Designing a minibinder against L-dopachrome isomerase

A lone tyrosine stood out among the phenylalanines of one β-strand surface on L-dopachrome isomerase from Flavonifractor, offering both a ring to pack against and a hydroxyl for hydrogen bonding. That surface was the target of an 81-residue minibinder. All structures and binding effects here were predicted by computer, not measured.

Target sequence: MPCIVMYTNVEVPKEKAEELKKALVVSWEKLPGKSERWLMTTIRDNTTMFFGGKDTPAAFVNFKILGSLGRENCEILNEEFLTDVSQVLGIQKERIFVAHDECPSWGWVKN

Starting binder: DEANRKGPILVMFILIGPDGRPVLGVVMAFRLGDEYHIEYTDSYTRLVRRYPPQRLTKAEAIAEARRVAAEAERELRRLLQ

In silico complex, binder last:
């Protein structure tokens, strides 16, 4: 069960949020056997955020997964997600970070 | 409506680890009820430090998160030497 949580101090209008979510789905589906069907994406804009002591435009992508993707797949997603955020929101890649959280268990409804 | 609450306060920094690779430190301060909860983690130790909740204004929580981040950065820099 993959979940993308993105934080940014930039305002993300509804249209940009939908554009970004679609781009993240495309990037996710580049991995073998991965589908939008189980992907949850949330965007938290207008957060208070400092990097390098400055609050200029920045973003933090916290990617949560059940289990592990392996190093190679994580590296692919890191570059894909950095590019998606930079292109859609105009944030410099040097101020965008992606972290992977491997969750040992998840709960969801059966059936 | 959560439209006026845009998520936690984030304060982040980067150091260079002993192998020449970057180490990311992240302080997150989030509000639960009347209190701010502050957490710190970094990609080197991978441990989470949680601070006692405090009844703070947003401005005070920003200042506290920045203070925690500065201390964590100094301590992590010493650890990486």

In the starting model, binder Pro8, Leu10 and Met28 gathered around that tyrosine, Tyr7. The binder's first strand paired with the target's backbone at Thr48 and Phe50, its second strand reached target Phe60 and Phe97, and its helix leaned on Thr48 and Phe50. Each round applied one or two swaps to the running best, initially this design.

Round 1. The binder loop swap Lys6→Gln was predicted to be neutral. Lysine had only grazed the target from Arg44 to Thr47, whereas glutamine made a backbone hydrogen bond to Arg44. Meanwhile, binder Arg66 lost its hydrogen bond to the backbone of target Gly53. Gain and loss may have cancelled, and the swap was not kept.

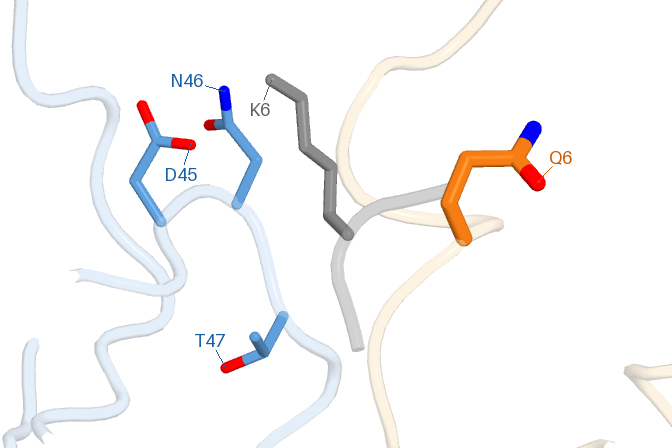
Lys6→Gln, with the old side chain in gray, the new one in orange, and target Asp45, Asn46 and Thr47 in blue. Dashes in these pictures mark polar contacts in a single prediction; the text counts only contacts that most of the models share.

Round 2. With Leu10→Gln in the binder's first strand, predicted binding was far weaker. Leucine had rested against target Tyr7 and Met49 while its backbone paired with Thr48 and Phe50. The variant could not be placed reliably on the target. Burying a polar amide among these largely hydrophobic neighbours was probably too costly, and leucine stayed.

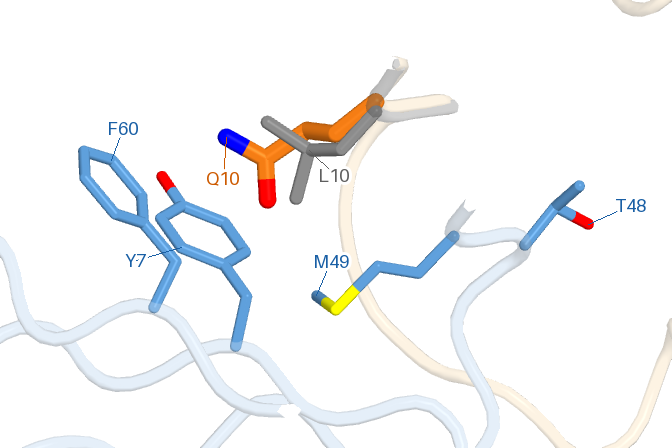
Leu10→Gln laid onto the earlier pose, beside target Tyr7, Thr48, Met49 and Phe60.

Round 3. Ile14→Leu in the first strand and Ile62→Asn in the helix were together predicted to destabilize the complex. Leucine preserved the contacts with target Phe51 and Phe97, but asparagine scarcely reached Thr48 and Phe50, where isoleucine had sat snugly. Binder Pro8 gained contact with target Thr47, and binder Leu10 with target Phe60. Looser helix packing was the likelier problem, though this round could not separate the swaps. The pair was dropped.

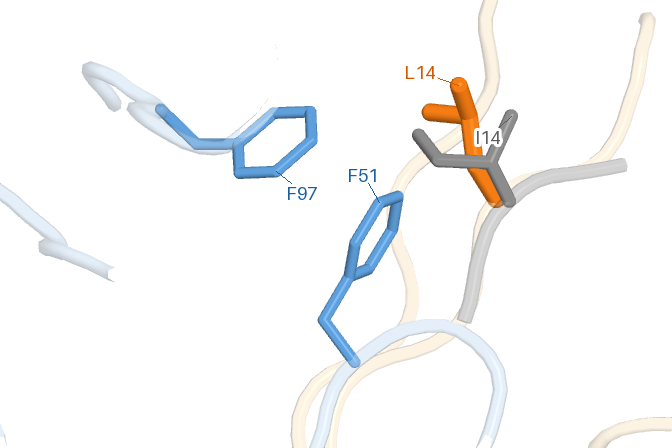
Ile14→Leu next to target Phe51 and Phe97.

Round 4. Arg5→His, in the binder's opening loop, left predicted binding about the same. Arginine had brushed target Arg44, and histidine found no lasting partner. Binder Pro8 picked up target Thr47 while binder Met12 let go of target Met49. The arginine side chain apparently contributed little, and the running best was unchanged.

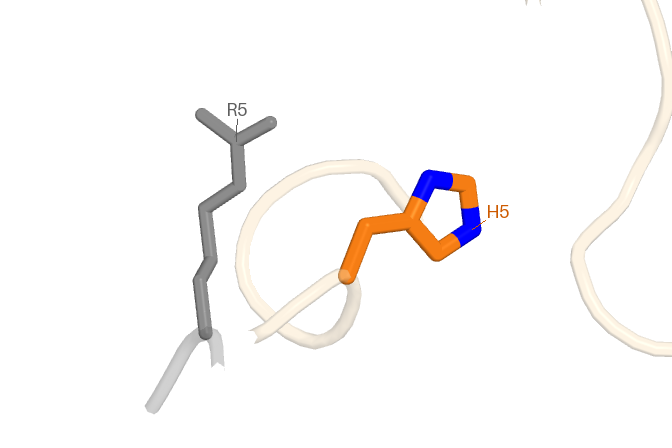
Arg5→His with the old binder laid onto the new pose and no target residue near enough to draw.

Round 5. Leu10→Tyr and Leu24→Gln, in the first and second strands, were predicted to weaken binding severely. Leu10 had lain against target Tyr7 and Met49, and Leu24 against target Phe97; without them, no trustworthy arrangement emerged. Tyrosine may have been too bulky, or glutamine too polar for an aromatic partner, but the blame could not be divided. Both leucines remained.

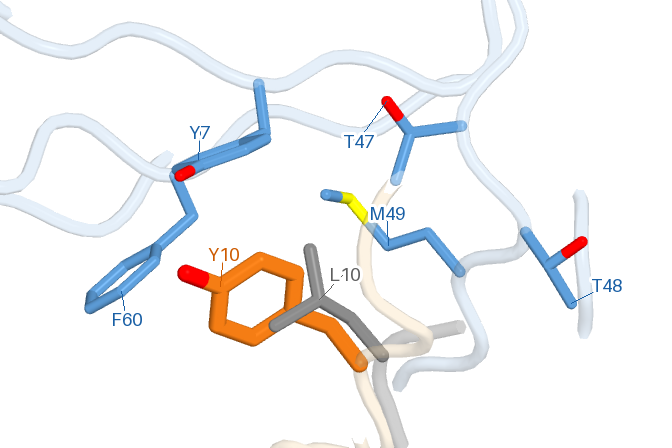
Leu10→Tyr among target Tyr7, Thr47, Thr48, Met49 and Phe60.

Round 6. After Ile9→Gln in the first strand, the modelled interface deteriorated sharply. Isoleucine had pressed against target Thr48, whereas the variant's position was too uncertain to read contacts from. β-branched residues favor strand geometry, so glutamine may have cost both nonpolar contact and support for the pairing strand. The swap was discarded.

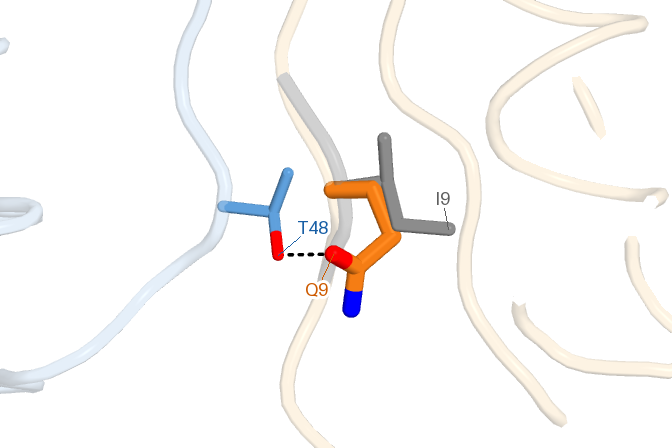
Ile9→Gln beside target Thr48.

Round 7. The helix swap Arg66→Gly was predicted to be deleterious. Arginine had lain along target Phe50 and donated a hydrogen bond to the Gly53 backbone. Glycine, which has no side chain and tends to loosen helices, did neither. A new hydrogen bond from binder Lys58 to target Thr48 apparently fell short of compensating, and Arg66 was retained.

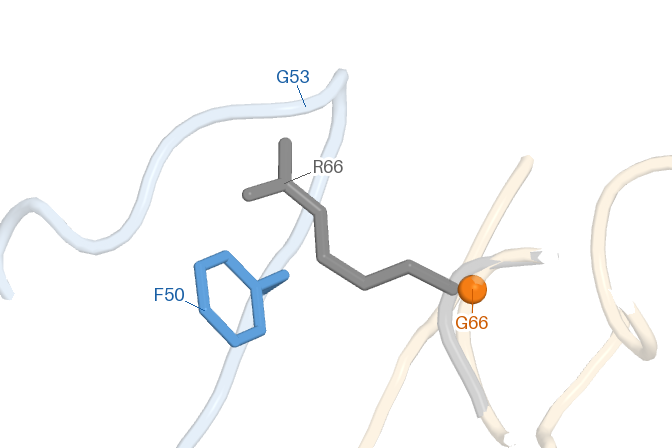
Arg66→Gly near target Phe50 and Gly53.

Round 8. Combining Gly7→Ala in the opening loop with Lys58→Pro in the helix made little difference to predicted binding. Glycine had skimmed target Arg44, and alanine skimmed both Arg44 and Thr47. Proline gave up lysine's faint contact with target Thr48. These contacts were all marginal, and neither swap was carried forward.

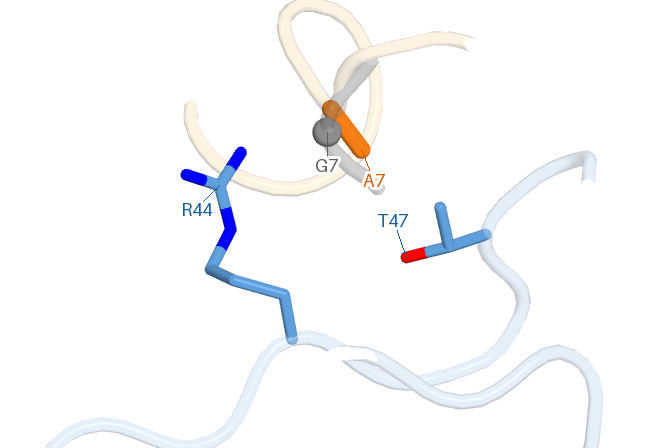
Gly7→Ala alongside target Arg44 and Thr47.

Round 9. On its own, Gly7→Ala was predicted to destabilize the complex greatly. Glycine's light touch on target Arg44 gave way to a model with no dependable binding position. The contacts did not explain this, and since the same alanine had been tolerated alongside Lys58→Pro, a simple need for glycine did not fit either. The starting design remained the running best.

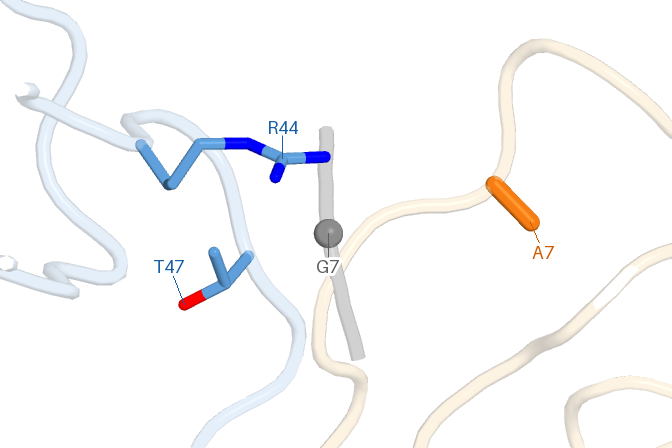
Gly7→Ala laid onto the earlier pose, with target Arg44 and Thr47.

Round 10. Phe13→Met in the first strand and Arg66→Pro in the helix gave weaker predicted binding. Position 13 hardly met target Phe51 with either side chain. Proline still contacted target Phe50 but could not supply the hydrogen bond to Gly53, and it may have strained the helix, although its effect was not isolated. Binder Met12 gained contact with target Phe97, but the pair was set aside.

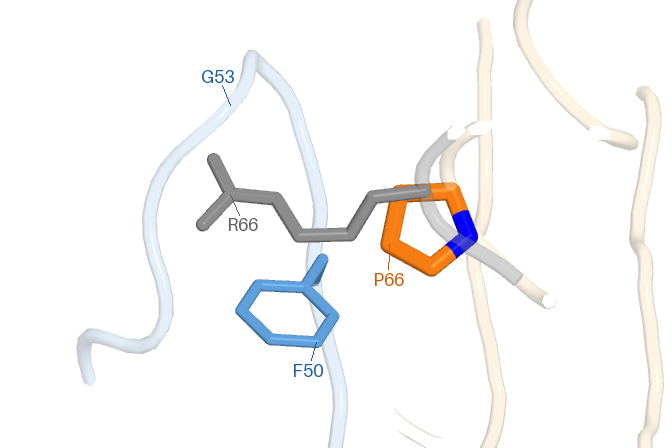
Arg66→Pro with target Phe50 and Gly53.

Round 11. Ile9→Val in the first strand, with Gln81→Arg at the binder's C-terminus, was predicted to be neutral. Valine sat against target Thr48 as isoleucine had, position 81 stayed out of the interface, and binder Leu10 added contact with target Phe60. Though not adopted, valine suggested by contrast with glutamine that a nonpolar, β-branched residue suited position 9.

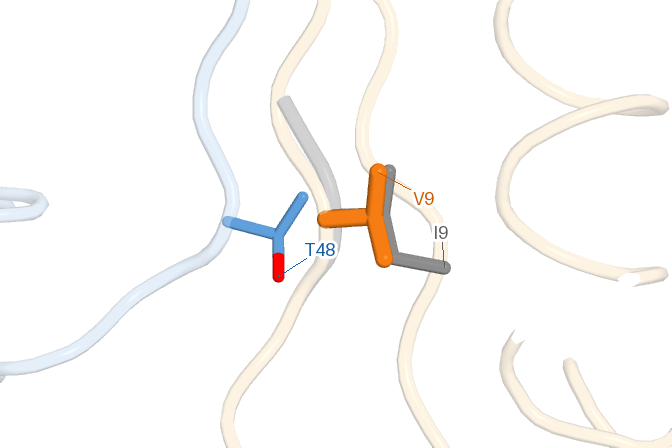
Ile9→Val next to target Thr48.

Round 12. Val11→Leu in the first strand and Lys58→Arg in the helix were predicted to be strongly deleterious. Valine had nestled against target Phe50 and lysine had just reached Thr48, but the variant found no convincing fit. Leucine's longer side chain might have crowded the space by Phe50, although a role for arginine could not be excluded. Both swaps were rejected.

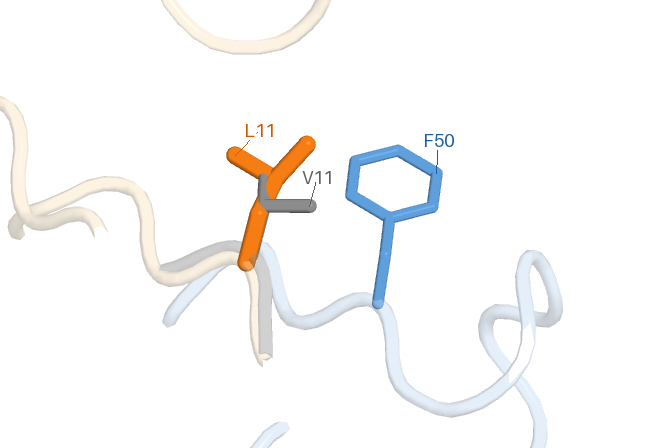
Val11→Leu beside target Phe50.

Round 13. Ile14→Leu, this time alone, was predicted to strengthen binding. Isoleucine had contacted target Phe51 and Phe97; leucine kept only Phe51, while binder Leu10 gained target Phe60. Moving the side chain's branch point perhaps let the strand settle better, though the Phe60 contact had appeared before without benefit. The result also pointed to Ile62→Asn as the liability in round 3. This variant became the running best.

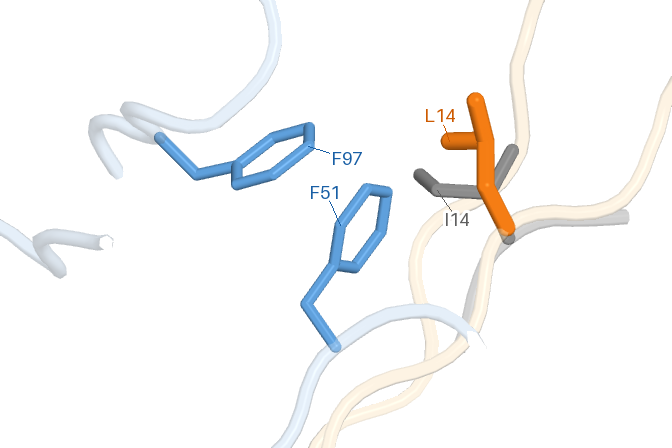
Ile14→Leu with target Phe51 and Phe97.

Round 14. Adding the binder loop swaps Gly7→Asp and Leu47→Arg was predicted to stabilize the complex. Neither new residue held a steady target contact, and glycine's slight contacts with target Arg44 and Thr47 vanished. Instead, binder Glu2 formed a hydrogen bond to target Tyr7, a backbone hydrogen bond to Arg44 and a salt bridge with Lys64, while binder Met12 lost a backbone hydrogen bond with target Gly52. The benefit was plausibly indirect, through a repositioned opening loop, and could not be assigned to either swap. Both joined Leu14 in the running best.

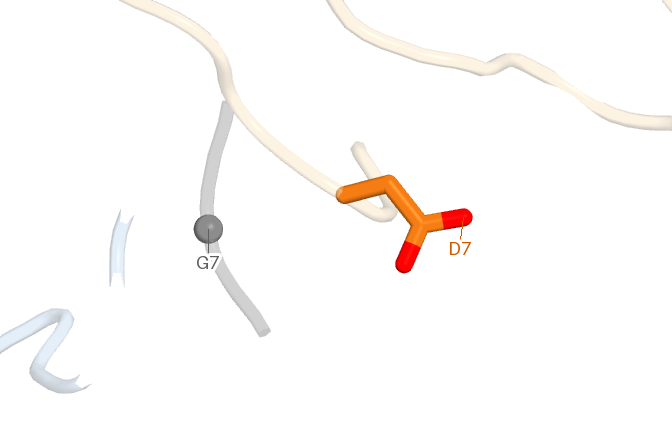
Gly7→Asp with the old binder laid onto the new pose and no target residue close enough to show.

Round 15. With Ile9→Met in the first strand and Met28→Pro in the second, the modelled interface deteriorated badly. Position 9 still met target Thr48, but proline abandoned Met28's contact with target Tyr7. Binder Pro8 also left that ring, and binder Glu2 lost its hydrogen bonds to target Tyr7 and Arg44. Proline lacks the backbone NH used in strand pairing, making it the likelier but unproven cause. Neither swap was kept.

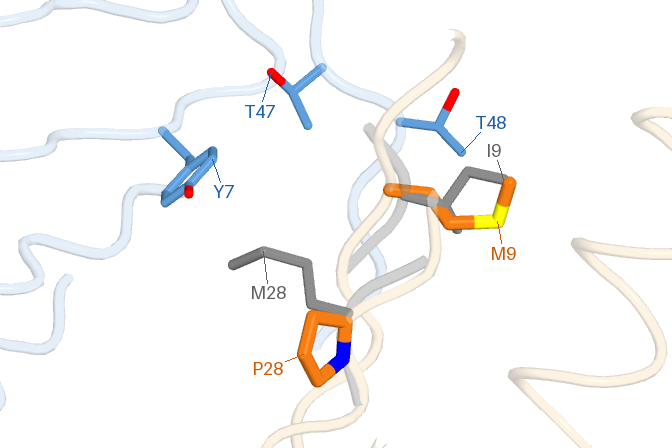
Ile9→Met and Met28→Pro near target Tyr7, Thr47 and Thr48.

Round 16. Lys6→Tyr and Pro8→Gln, both in the opening loop, made predicted binding much weaker. Tyrosine replaced lysine's glancing contact with target Arg44 with a backbone hydrogen bond. Glutamine stayed against target Tyr7 but lost proline's contacts with Arg44 and Thr47 and its backbone pairing with Thr48. Binder Glu2's hydrogen bonds and salt bridge disappeared too. Proline's rigidity may have organized the loop, though either swap could have disturbed it. The running best stood.

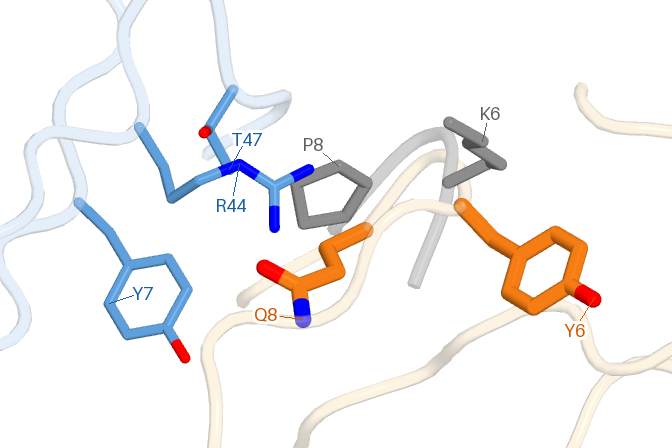
Pro8→Gln and Lys6→Tyr with target Tyr7, Arg44 and Thr47.

Round 17. The first-strand swaps Met12→Phe and Phe13→Ile were predicted to weaken binding. Phenylalanine kept methionine's contacts with target Met49, Phe51, Phe60 and Phe97, and its backbone pairing with Phe50. Isoleucine lost position 13's faint touch on Phe51, and binder Val26 came away from target Phe60. A rigid ring may have fitted less easily than flexible methionine, but the swaps were not tested separately. Both were dropped.

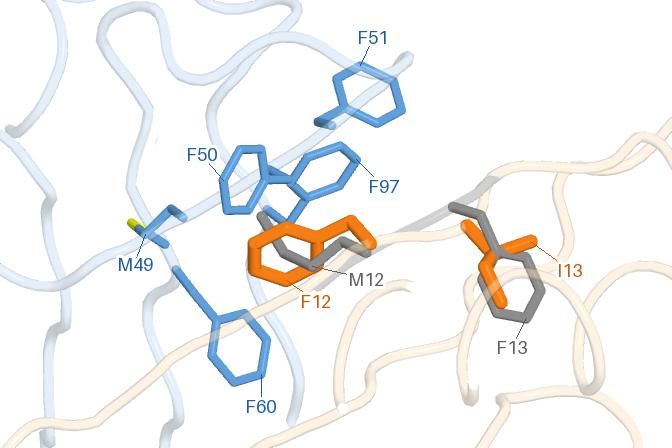
Met12→Phe and Phe13→Ile among target Met49, Phe50, Phe51, Phe60 and Phe97.

The best design overall came from round 14 and carried Gly7→Asp, Ile14→Leu and Leu47→Arg. Its predicted binding was far stronger than the starting design's, and its interface was modelled with confidence.

Final binder: DEANRKDPILVMFLLIGPDGRPVLGVVMAFRLGDEYHIEYTDSYTRRVRRYPPQRLTKAEAIAEARRVAAEAERELRRLLQ

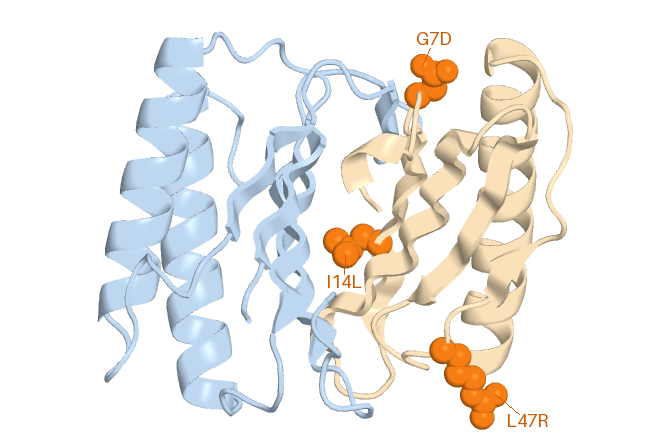
The final complex, with the target in pale blue, the binder in pale orange and the side chains changed from the start as orange spheres.

Against this target, the predictions favored a binder strand paired with the backbone of target Thr48 and Phe50 and lined with medium-sized hydrophobic side chains: isoleucine or valine at 9, leucine at 10, valine at 11, methionine at 12 and leucine at 14. Binder Leu24, Val26 and Met28 extended that cover over target Phe97, Phe60 and Tyr7. From the helix, nonpolar Ile62 and the long side chain of Arg66 covered target Phe50. In the opening loop, the favored arrangement set Pro8 against target Tyr7 and brought acidic Glu2 within reach of target Tyr7, Arg44 and Lys64.

The predictions disfavored polar glutamine at binder positions 9 and 10, asparagine at 62 and glycine at 66. On the less certain evidence of paired swaps, they also argued against extra bulk at 10 to 12, glutamine at 24, proline at 28 or 66, and replacing Pro8. Loop swaps were best judged in context, since residues with little target contact of their own could still change the modelled interface.